Student: The target is a PAS domain-containing protein from the Patescibacteria group, possibly just one domain of it: MAEDTHHEHLIKELTQLLEPVLTGSPQAVYLYLDDTHKACNQKFADLIGYTSPEEWVANENPIDDVDEEDQERTVKAYMNASTNLKASEEKINLVKKDGEKISVEVIFVPLSYRNEIFVLHFIERR

The starting binder is a nanobody: DVQLQESGGGSVQAGGSLTLSCTASGLPPGSELMGWYRQAPGKERELIATITKKGVAVYKDSVQGRFIITRDNTGDNTKSTVTLQMNRLKPEDTAVYYCNTRYRGSSRQTWGQGTRVTVSS

Here is the predicted structure of the unmutated complex.
Amino acid sequence: MAEDTHHEHLIKELTQLLEPVLTGSPQAVYLYLDDTHKACNQKFADLIGYTSPEEWVANENPIDDVDEEDQERTVKAYMNASTNLKASEEKINLVKKDGEKISVEVIFVPLSYRNEIFVLHFIERR
Amino acid sequence: DVQLQESGGGSVQAGGSLTLSCTASGLPPGSELMGWYRQAPGKERELIATITKKGVAVYKDSVQGRFIITRDNTGDNTKSTVTLQMNRLKPEDTAVYYCNTRYRGSSRQTWGQGTRVTVSS
Repeated sequence: MAEDTHHEHLIKELTQLLEPVLTGSPQAVYLYLDDTHKACNQKFADLIGYTSPEEWVANENPIDDVDEEDQERTVKAYMNASTNLKASEEKINLVKKDGEKISVEVIFVPLSYRNEIFVLHFIERR
Repeated sequence: DVQLQESGGGSVQAGGSLTLSCTASGLPPGSELMGWYRQAPGKERELIATITKKGVAVYKDSVQGRFIITRDNTGDNTKSTVTLQMNRLKPEDTAVYYCNTRYRGSSRQTWGQGTRVTVSS
């Protein structure tokens, strides 16, 4: 409970600080701390067929948004970013809410904030 | 509190196999990643394999194809067993192997006590 409250506070603070990126980016963007503490812009929600960022945030299994054949590569990119503080790029398929597969390029960008590591994702349809 | 207990270490000749087991209890929500690290004498601890709650495994290149990590989340959301099957062992695999859990996106980790693996040439 204390850890969950801490993460809730952090995601809210960082989302406010990154508001210019979320609203101003021409790309779909999402910010990830853990499966239940994340944020995205409307462009990302639209890209994968959600009505709103809030609807996507309510999905506690975001790995299911990644095509099964690309999940290992996606987790590896996340681990590299969060452990080694290294940005990287992957070409993967996402699965929209309706089941449609779309090809994207994702840039994984780690951020250190208040002793936690967040990963920003910039997504562009290929 | 999270408790991790490793077992299955021992001595084996090069080319042999060993299976390591890690039982975890008291896992808090968000303990998504479990895995194995190892530390050889005089070296830094290094990640060998990790596995998500949903079973997505990632391996260090040097063990890819030789080691297999699996995870069984039994009956209780707070308990898991993670197994590392190590095949075609080489003397350079000699190390203390540590079980680990980690919150996604957090620097917070929990470590087991370690289990020694010795591979003789």

Where does it sit?

Tutor: Against a helical stretch of the target that includes Val75, Tyr78 and Met79, and the nearby strands carrying Tyr32 and Ile117. Acidic residues dot the site. Numbering is sequential along each chain, with no antibody scheme. Every structure and effect here is computed, not measured. Each swap is in the binder, and each design is compared with the incumbent, the best so far.

Student: Arg102 hydrogen-bonds to target Ser82 and Thr83. Arg104 hydrogen-bonds to target Tyr32, lies against Asp34 and Tyr78, and salt-bridges Asp35. Is changing arginine 102 to serine and arginine 104 to lysine harmful or helpful?

Tutor: Harmful, the prediction says. No reliable pose emerges. Lysine keeps the charge but may not replace arginine's broad, flat tip, though either swap could be responsible.

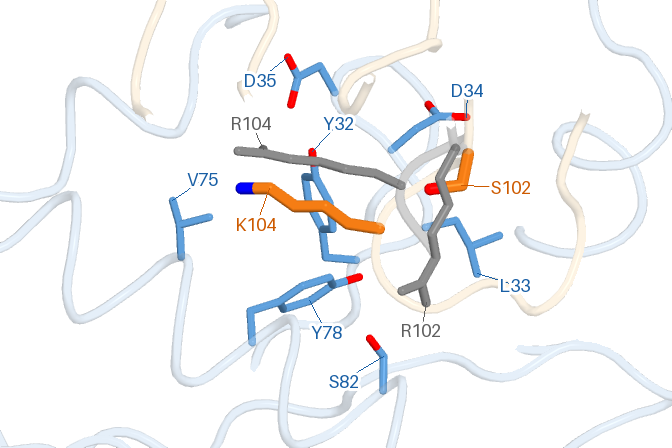
Arginine 102 to serine and arginine 104 to lysine near target Tyr32, Asp35 and Ser82, with old side chains gray, new ones orange and target residues blue. Dashes in these pictures mark polar contacts in a single prediction; the text follows the consensus of the predictions, so the two can differ.

Student: Thr52 rests on target Val75. Might threonine 52 to proline be expected to weaken binding?

Tutor: Yes, poorer binding is expected, with no dependable placement. Proline may distort the CDR2 backbone.

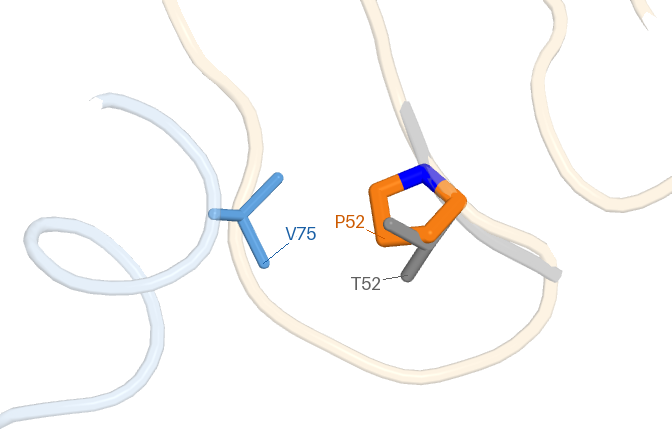
Threonine 52 to proline, overlaid on the earlier pose beside target Val75.

Student: Gly105 hydrogen-bonds through its backbone to target Tyr78 and Ile117. Suppose we change glycine 105 to serine. Is the binder poorer?

Tutor: No, it is predicted to be about as good. Serine keeps both bonds and adds one to the backbone of target Leu33, while binder Arg104 stops packing against target Asp34. A small side chain seems to fit, without net gain.

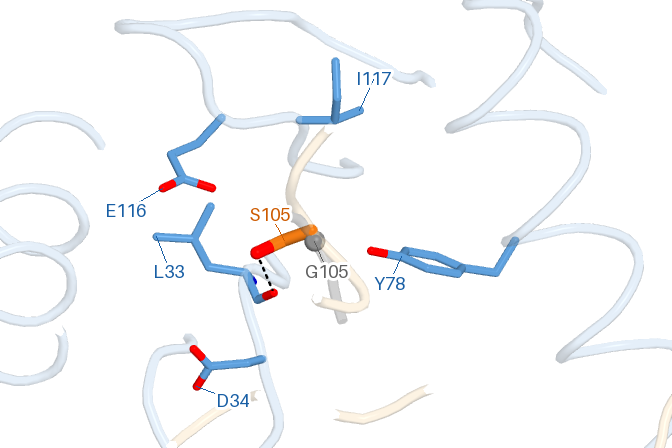
Glycine 105 to serine among target Leu33, Tyr78 and Ile117.

Student: Binder Leu33 touches target Met79, and Arg104 still holds target Tyr32 and Asp35. Do leucine 33 to valine and arginine 104 to isoleucine hurt or help?

Tutor: They hurt predicted binding, and the pose becomes uncertain. Valine may fall short of Met79, or isoleucine may fit poorly.

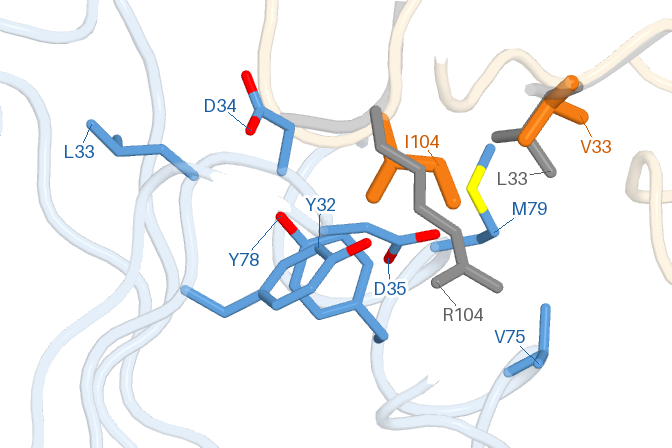
Leucine 33 to valine and arginine 104 to isoleucine near target Tyr32, Asp35 and Met79.

Student: Val58 lies against target Val75 and Lys76. Might valine 58 to tyrosine bind more poorly?

Tutor: Yes, that is the expectation. No convincing complex forms, perhaps because the ring is too bulky against the helix.

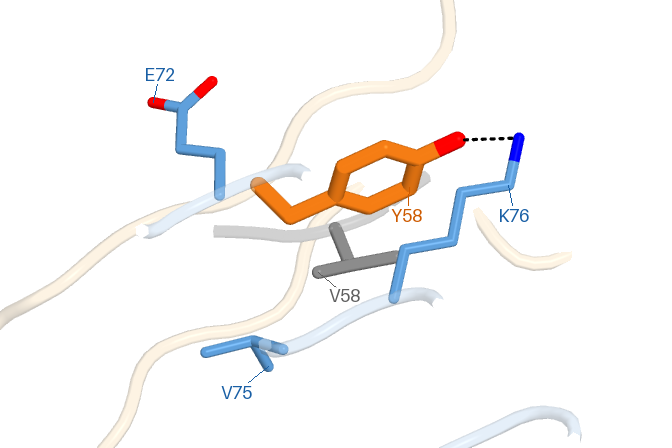
Valine 58 to tyrosine beside target Val75 and Lys76.

Student: Suppose arginine 102 to aspartate replaces the side chain bonded to target Ser82 and Thr83. Does binding suffer?

Tutor: No, it should be similar. Aspartate only grazes target Met79 and Thr83, and other contacts rearrange, with gains and losses. Arginine's bonds here seem dispensable, which casts suspicion on the earlier lysine at 104.

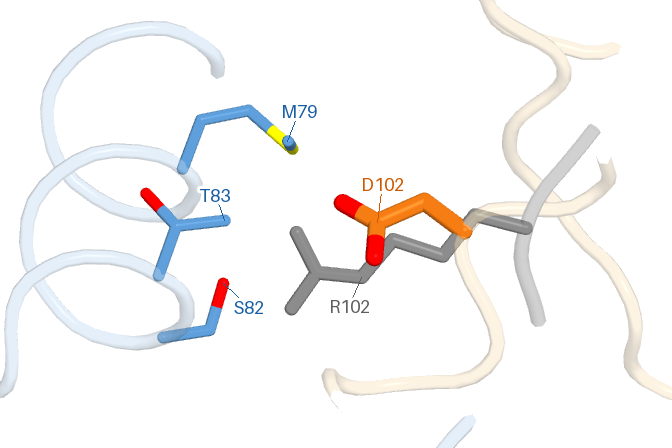
Arginine 102 to aspartate near target Met79, Ser82 and Thr83.

Student: Glu32 sits near the like-charged target Asp35, and Gly105 bonds to target Tyr78 and Ile117. Are glutamate 32 to tyrosine and glycine 105 to tyrosine harmful or helpful?

Tutor: Harmful, by prediction, leaving no trustworthy pose. A ring at 105 may crowd the close backbone approach, but the swaps aren't separated.

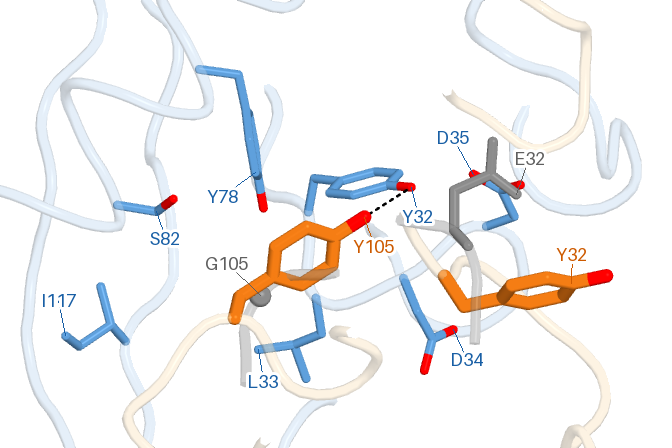
Glutamate 32 and glycine 105 to tyrosine near target Asp35, Tyr78 and Ile117.

Student: Back to Val58, on target Val75 and Lys76. Should valine 58 to aspartate bind more weakly?

Tutor: Yes, weaker binding is expected, and docking is uncertain. Despite the nearby lysine, this spot seems to favor compact, nonpolar contact.

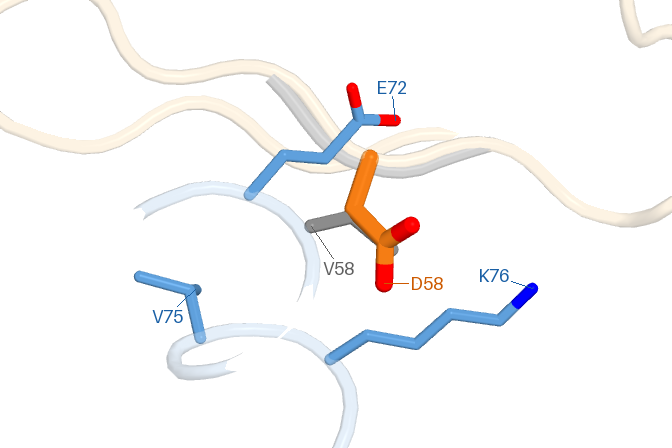
Valine 58 to aspartate, overlaid on the earlier pose by target Glu72, Val75 and Lys76.

Student: Binder Leu33 meets target Met79, and Ser106 hydrogen-bonds to target Glu116. With leucine 33 to valine and serine 106 to glycine, is the binder poorer?

Tutor: Yes, in the prediction, and no pose is well supported. Both designs with valine 33 fare worse, so lost reach is plausible, though unproven.

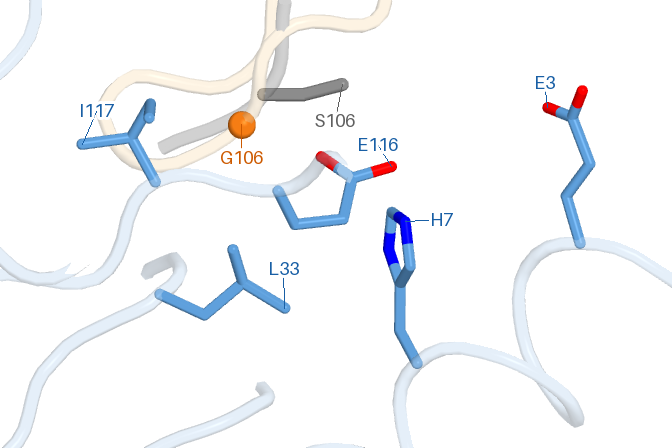
Serine 106 to glycine near target Glu116 and Ile117.

Student: Take Glu32 again, near target Asp35, and Gly105, against target Tyr78 and Ile117. Do glutamate 32 to proline and glycine 105 to tyrosine harm or help?

Tutor: They are predicted to harm, with no settled placement. Tyrosine 105 is a repeat suspect, though proline could also strain CDR1.

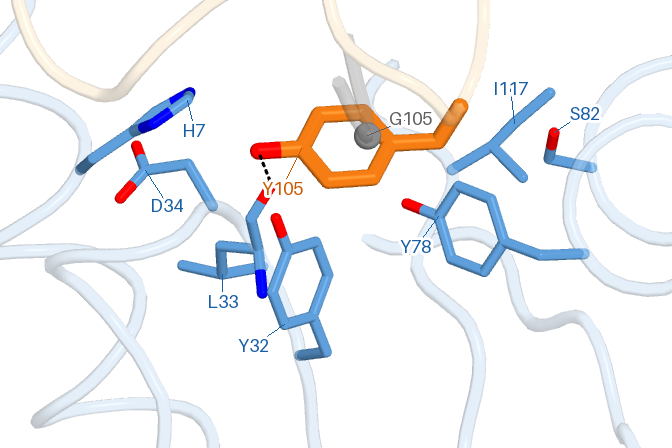
Glycine 105 to tyrosine among target Leu33, Tyr78 and Ile117.

Student: Val56 contacts target Gln71 and Val75. Might valine 56 to methionine, with glutamate 32 to glutamine near target Asp35, bind more poorly?

Tutor: Yes, it should, and the pose is unreliable. Removing a repulsion ought to be benign, so methionine's length is the likelier problem.

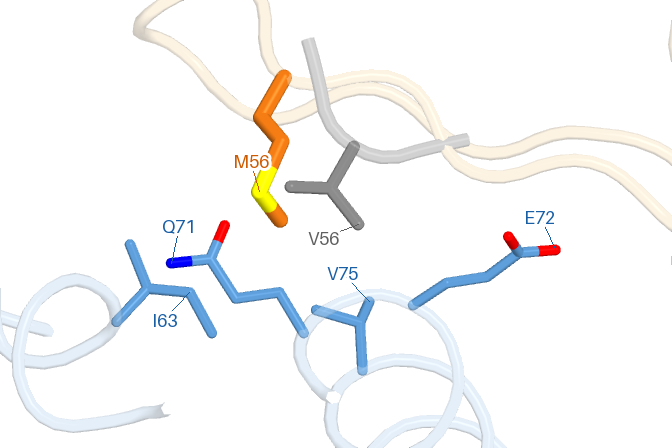
Valine 56 to methionine near target Gln71 and Val75.

Student: Suppose we pair valine 56 to isoleucine, at that same contact, with serine 107 to aspartate, where serine brushes target Asn115 and Glu116. A poorer binder?

Tutor: Yes, a poorer one is predicted, without a clear pose. Isoleucine may crowd the helix, or aspartate may repel Glu116.

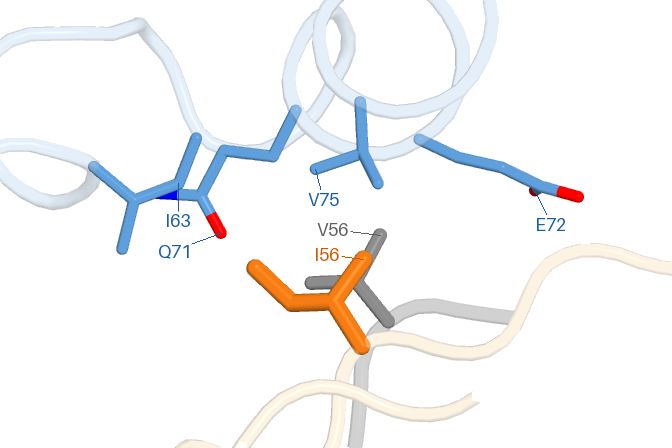
Valine 56 to isoleucine near target Gln71 and Val75.

Student: Tyr103 leans on target Glu3, and Ser106 bonds to target Glu116. Are tyrosine 103 to isoleucine and serine 106 to lysine harmful or helpful?

Tutor: Harmful, as modelled, with no secure docking. Lysine might seem to suit Glu116, but its length or the lost ring could outweigh that.

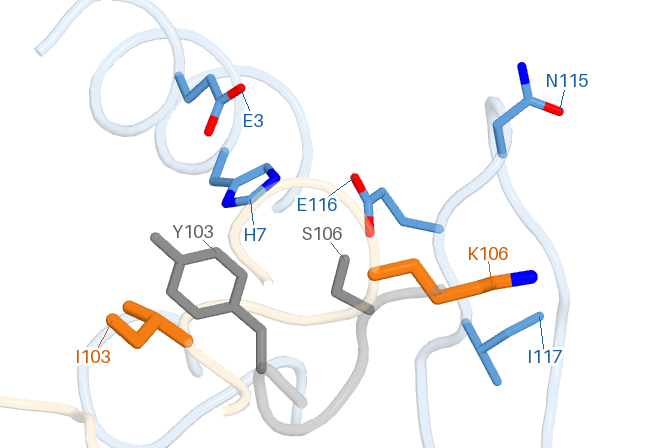
Tyrosine 103 to isoleucine and serine 106 to lysine near target Glu3 and Glu116.

Student: Would you expect weaker binding from valine 58 to tyrosine, on target Val75 and Lys76, plus arginine 104 to threonine, by target Tyr32 and Asp35?

Tutor: Yes, weaker binding is expected, and the placement is doubtful. Tyrosine 58 fares worse alone, so this says little about threonine.

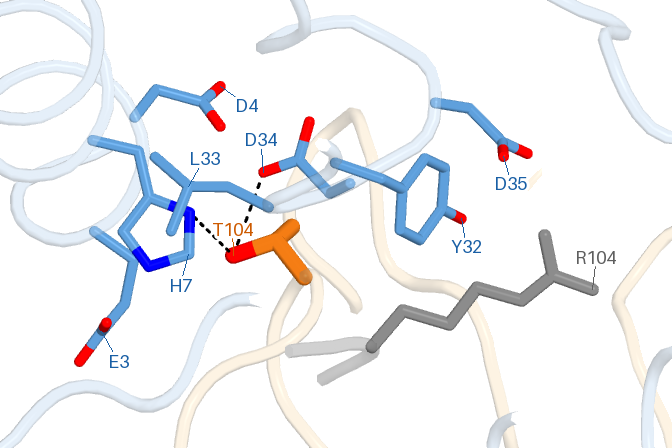
Arginine 104 to threonine near target Tyr32, Asp34 and Asp35.

Student: Ser106 bonds to target Glu116, and Arg108 salt-bridges target Glu3. Suppose serine 106 to glycine and arginine 108 to phenylalanine are present. Is the binder poorer?

Tutor: No, it is predicted to be far better and becomes the incumbent. Glycine has no steady contact, and phenylalanine only skims Glu3. Elsewhere, binder Lys53 gains a salt bridge to target Asp35, binder Glu32 no longer presses its charge near Asp35, and binder Tyr103 leaves Glu3. Perhaps CDR3 settles differently, but the local contacts don't explain the gain, and neither swap can claim it alone.

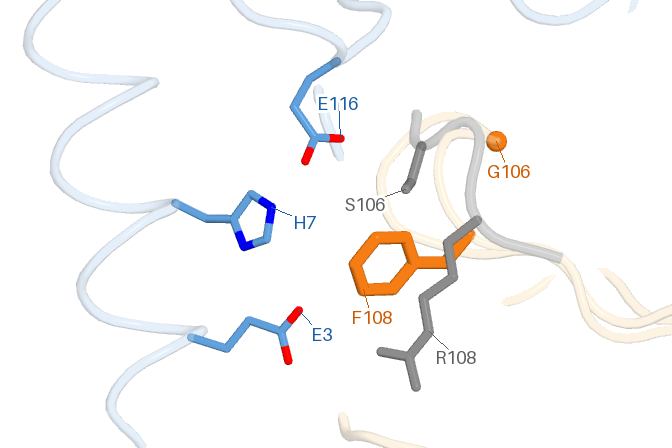
Serine 106 to glycine and arginine 108 to phenylalanine near target Glu3, His7 and Glu116.

Student: Gly105 now lightly touches target Leu33, Tyr78, Ser82 and Ile117. Is glycine 105 to glutamate harmful or helpful?

Tutor: Harmful, the prediction suggests. The pose shifts, glutamate lands against target Glu3, and binder Arg104 loses its salt bridge there. A long acidic side chain probably suits this acidic neighborhood badly, whereas little serine is tolerated in the starting binder.

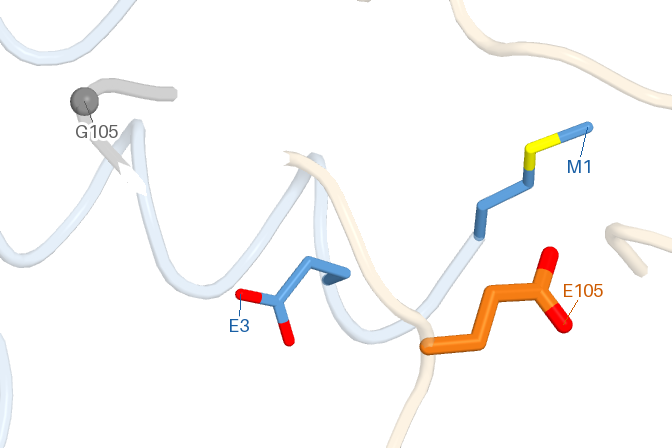
Glycine 105 to glutamate, with the binders overlaid near target Met1 and Glu3.

Student: Lys54 lies against target Asn61 and Ile63 and salt-bridges Asp64. Might lysine 54 to arginine bind more poorly?

Tutor: No, it should bind better, and it becomes the incumbent. Arginine keeps those contacts, and binder Val56 gains one with target Glu72. The broader charged tip may seat CDR2 more snugly.

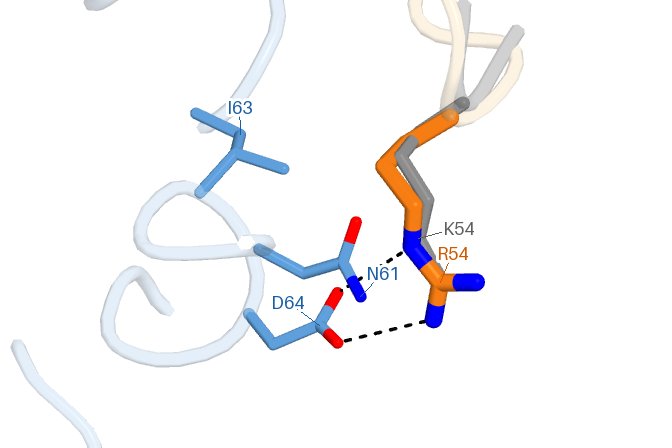
Lysine 54 to arginine beside target Asn61, Ile63 and Asp64.

Student: Glu32 now hydrogen-bonds to target Tyr78, while Arg104 salt-bridges target Glu3 and Asp34 and contacts His7 and Leu33. Suppose we add glutamate 32 to methionine and arginine 104 to leucine. Is the binder poorer?

Tutor: No, a better one is predicted, and both swaps are kept. Methionine has no lasting contact, but leucine nestles against target Tyr32, Tyr78 and Met79. Binder Ser31 gains a hydrogen bond to target Asp35, while binder Arg102 and Gly105 lose theirs to the helix. Nonpolar packing may repay the lost salt bridges, though the swaps share the credit. The earlier isoleucine differs in shape, partner swap and background, so it doesn't rule out nonpolar residues here.

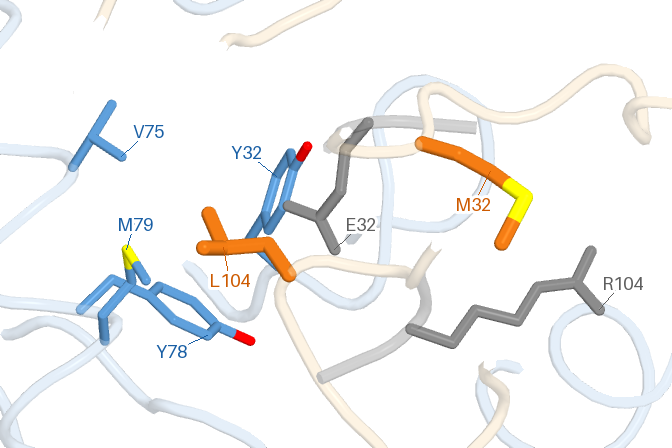
Glutamate 32 to methionine and arginine 104 to leucine, with the binders overlaid near target Tyr32, Tyr78 and Met79.

Student: Which design is best overall?

Tutor: That one, carrying Met32, Arg54, Leu104, Gly106 and Phe108. It is predicted to bind far better than the start, with a confidently modelled interface: DVQLQESGGGSVQAGGSLTLSCTASGLPPGSMLMGWYRQAPGKERELIATITKRGVAVYKDSVQGRFIITRDNTGDNTKSTVTLQMNRLKPEDTAVYYCNTRYLGGSFQTWGQGTRVTVSS

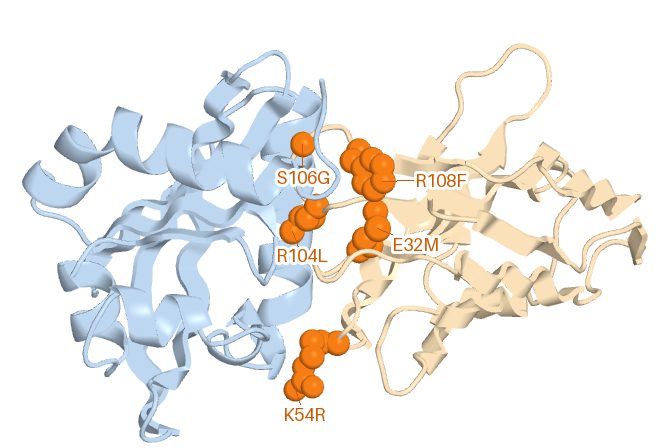
The final complex, target pale blue and binder pale orange, with side chains that differ from the start as orange spheres.

Student: What does this target want from a binder?

Tutor: The predictions favor modest nonpolar side chains along its helix: binder Leu33 and Thr50 on target Met79, and Thr52, Val56 and Val58 around target Val75. Binder Leu104 suits the patch of target Tyr32, Tyr78 and Met79. Polar partners anchor the edges, with binder Arg54 on target Asp64, Ser31 on target Asp35 and Ser107 on target Glu116. Binder Gly106, favored together with Phe108, ends up bonding backbone to backbone with target Ile117.

They disfavor proline at binder position 52, tyrosine or aspartate at 58, and glutamate at 105, which seems best kept small. Shortening 33 or enlarging 56 looks risky, though those swaps appear only in pairs. Despite the acidic surface, not every salt bridge is worth keeping, and fit appears to matter as much as charge.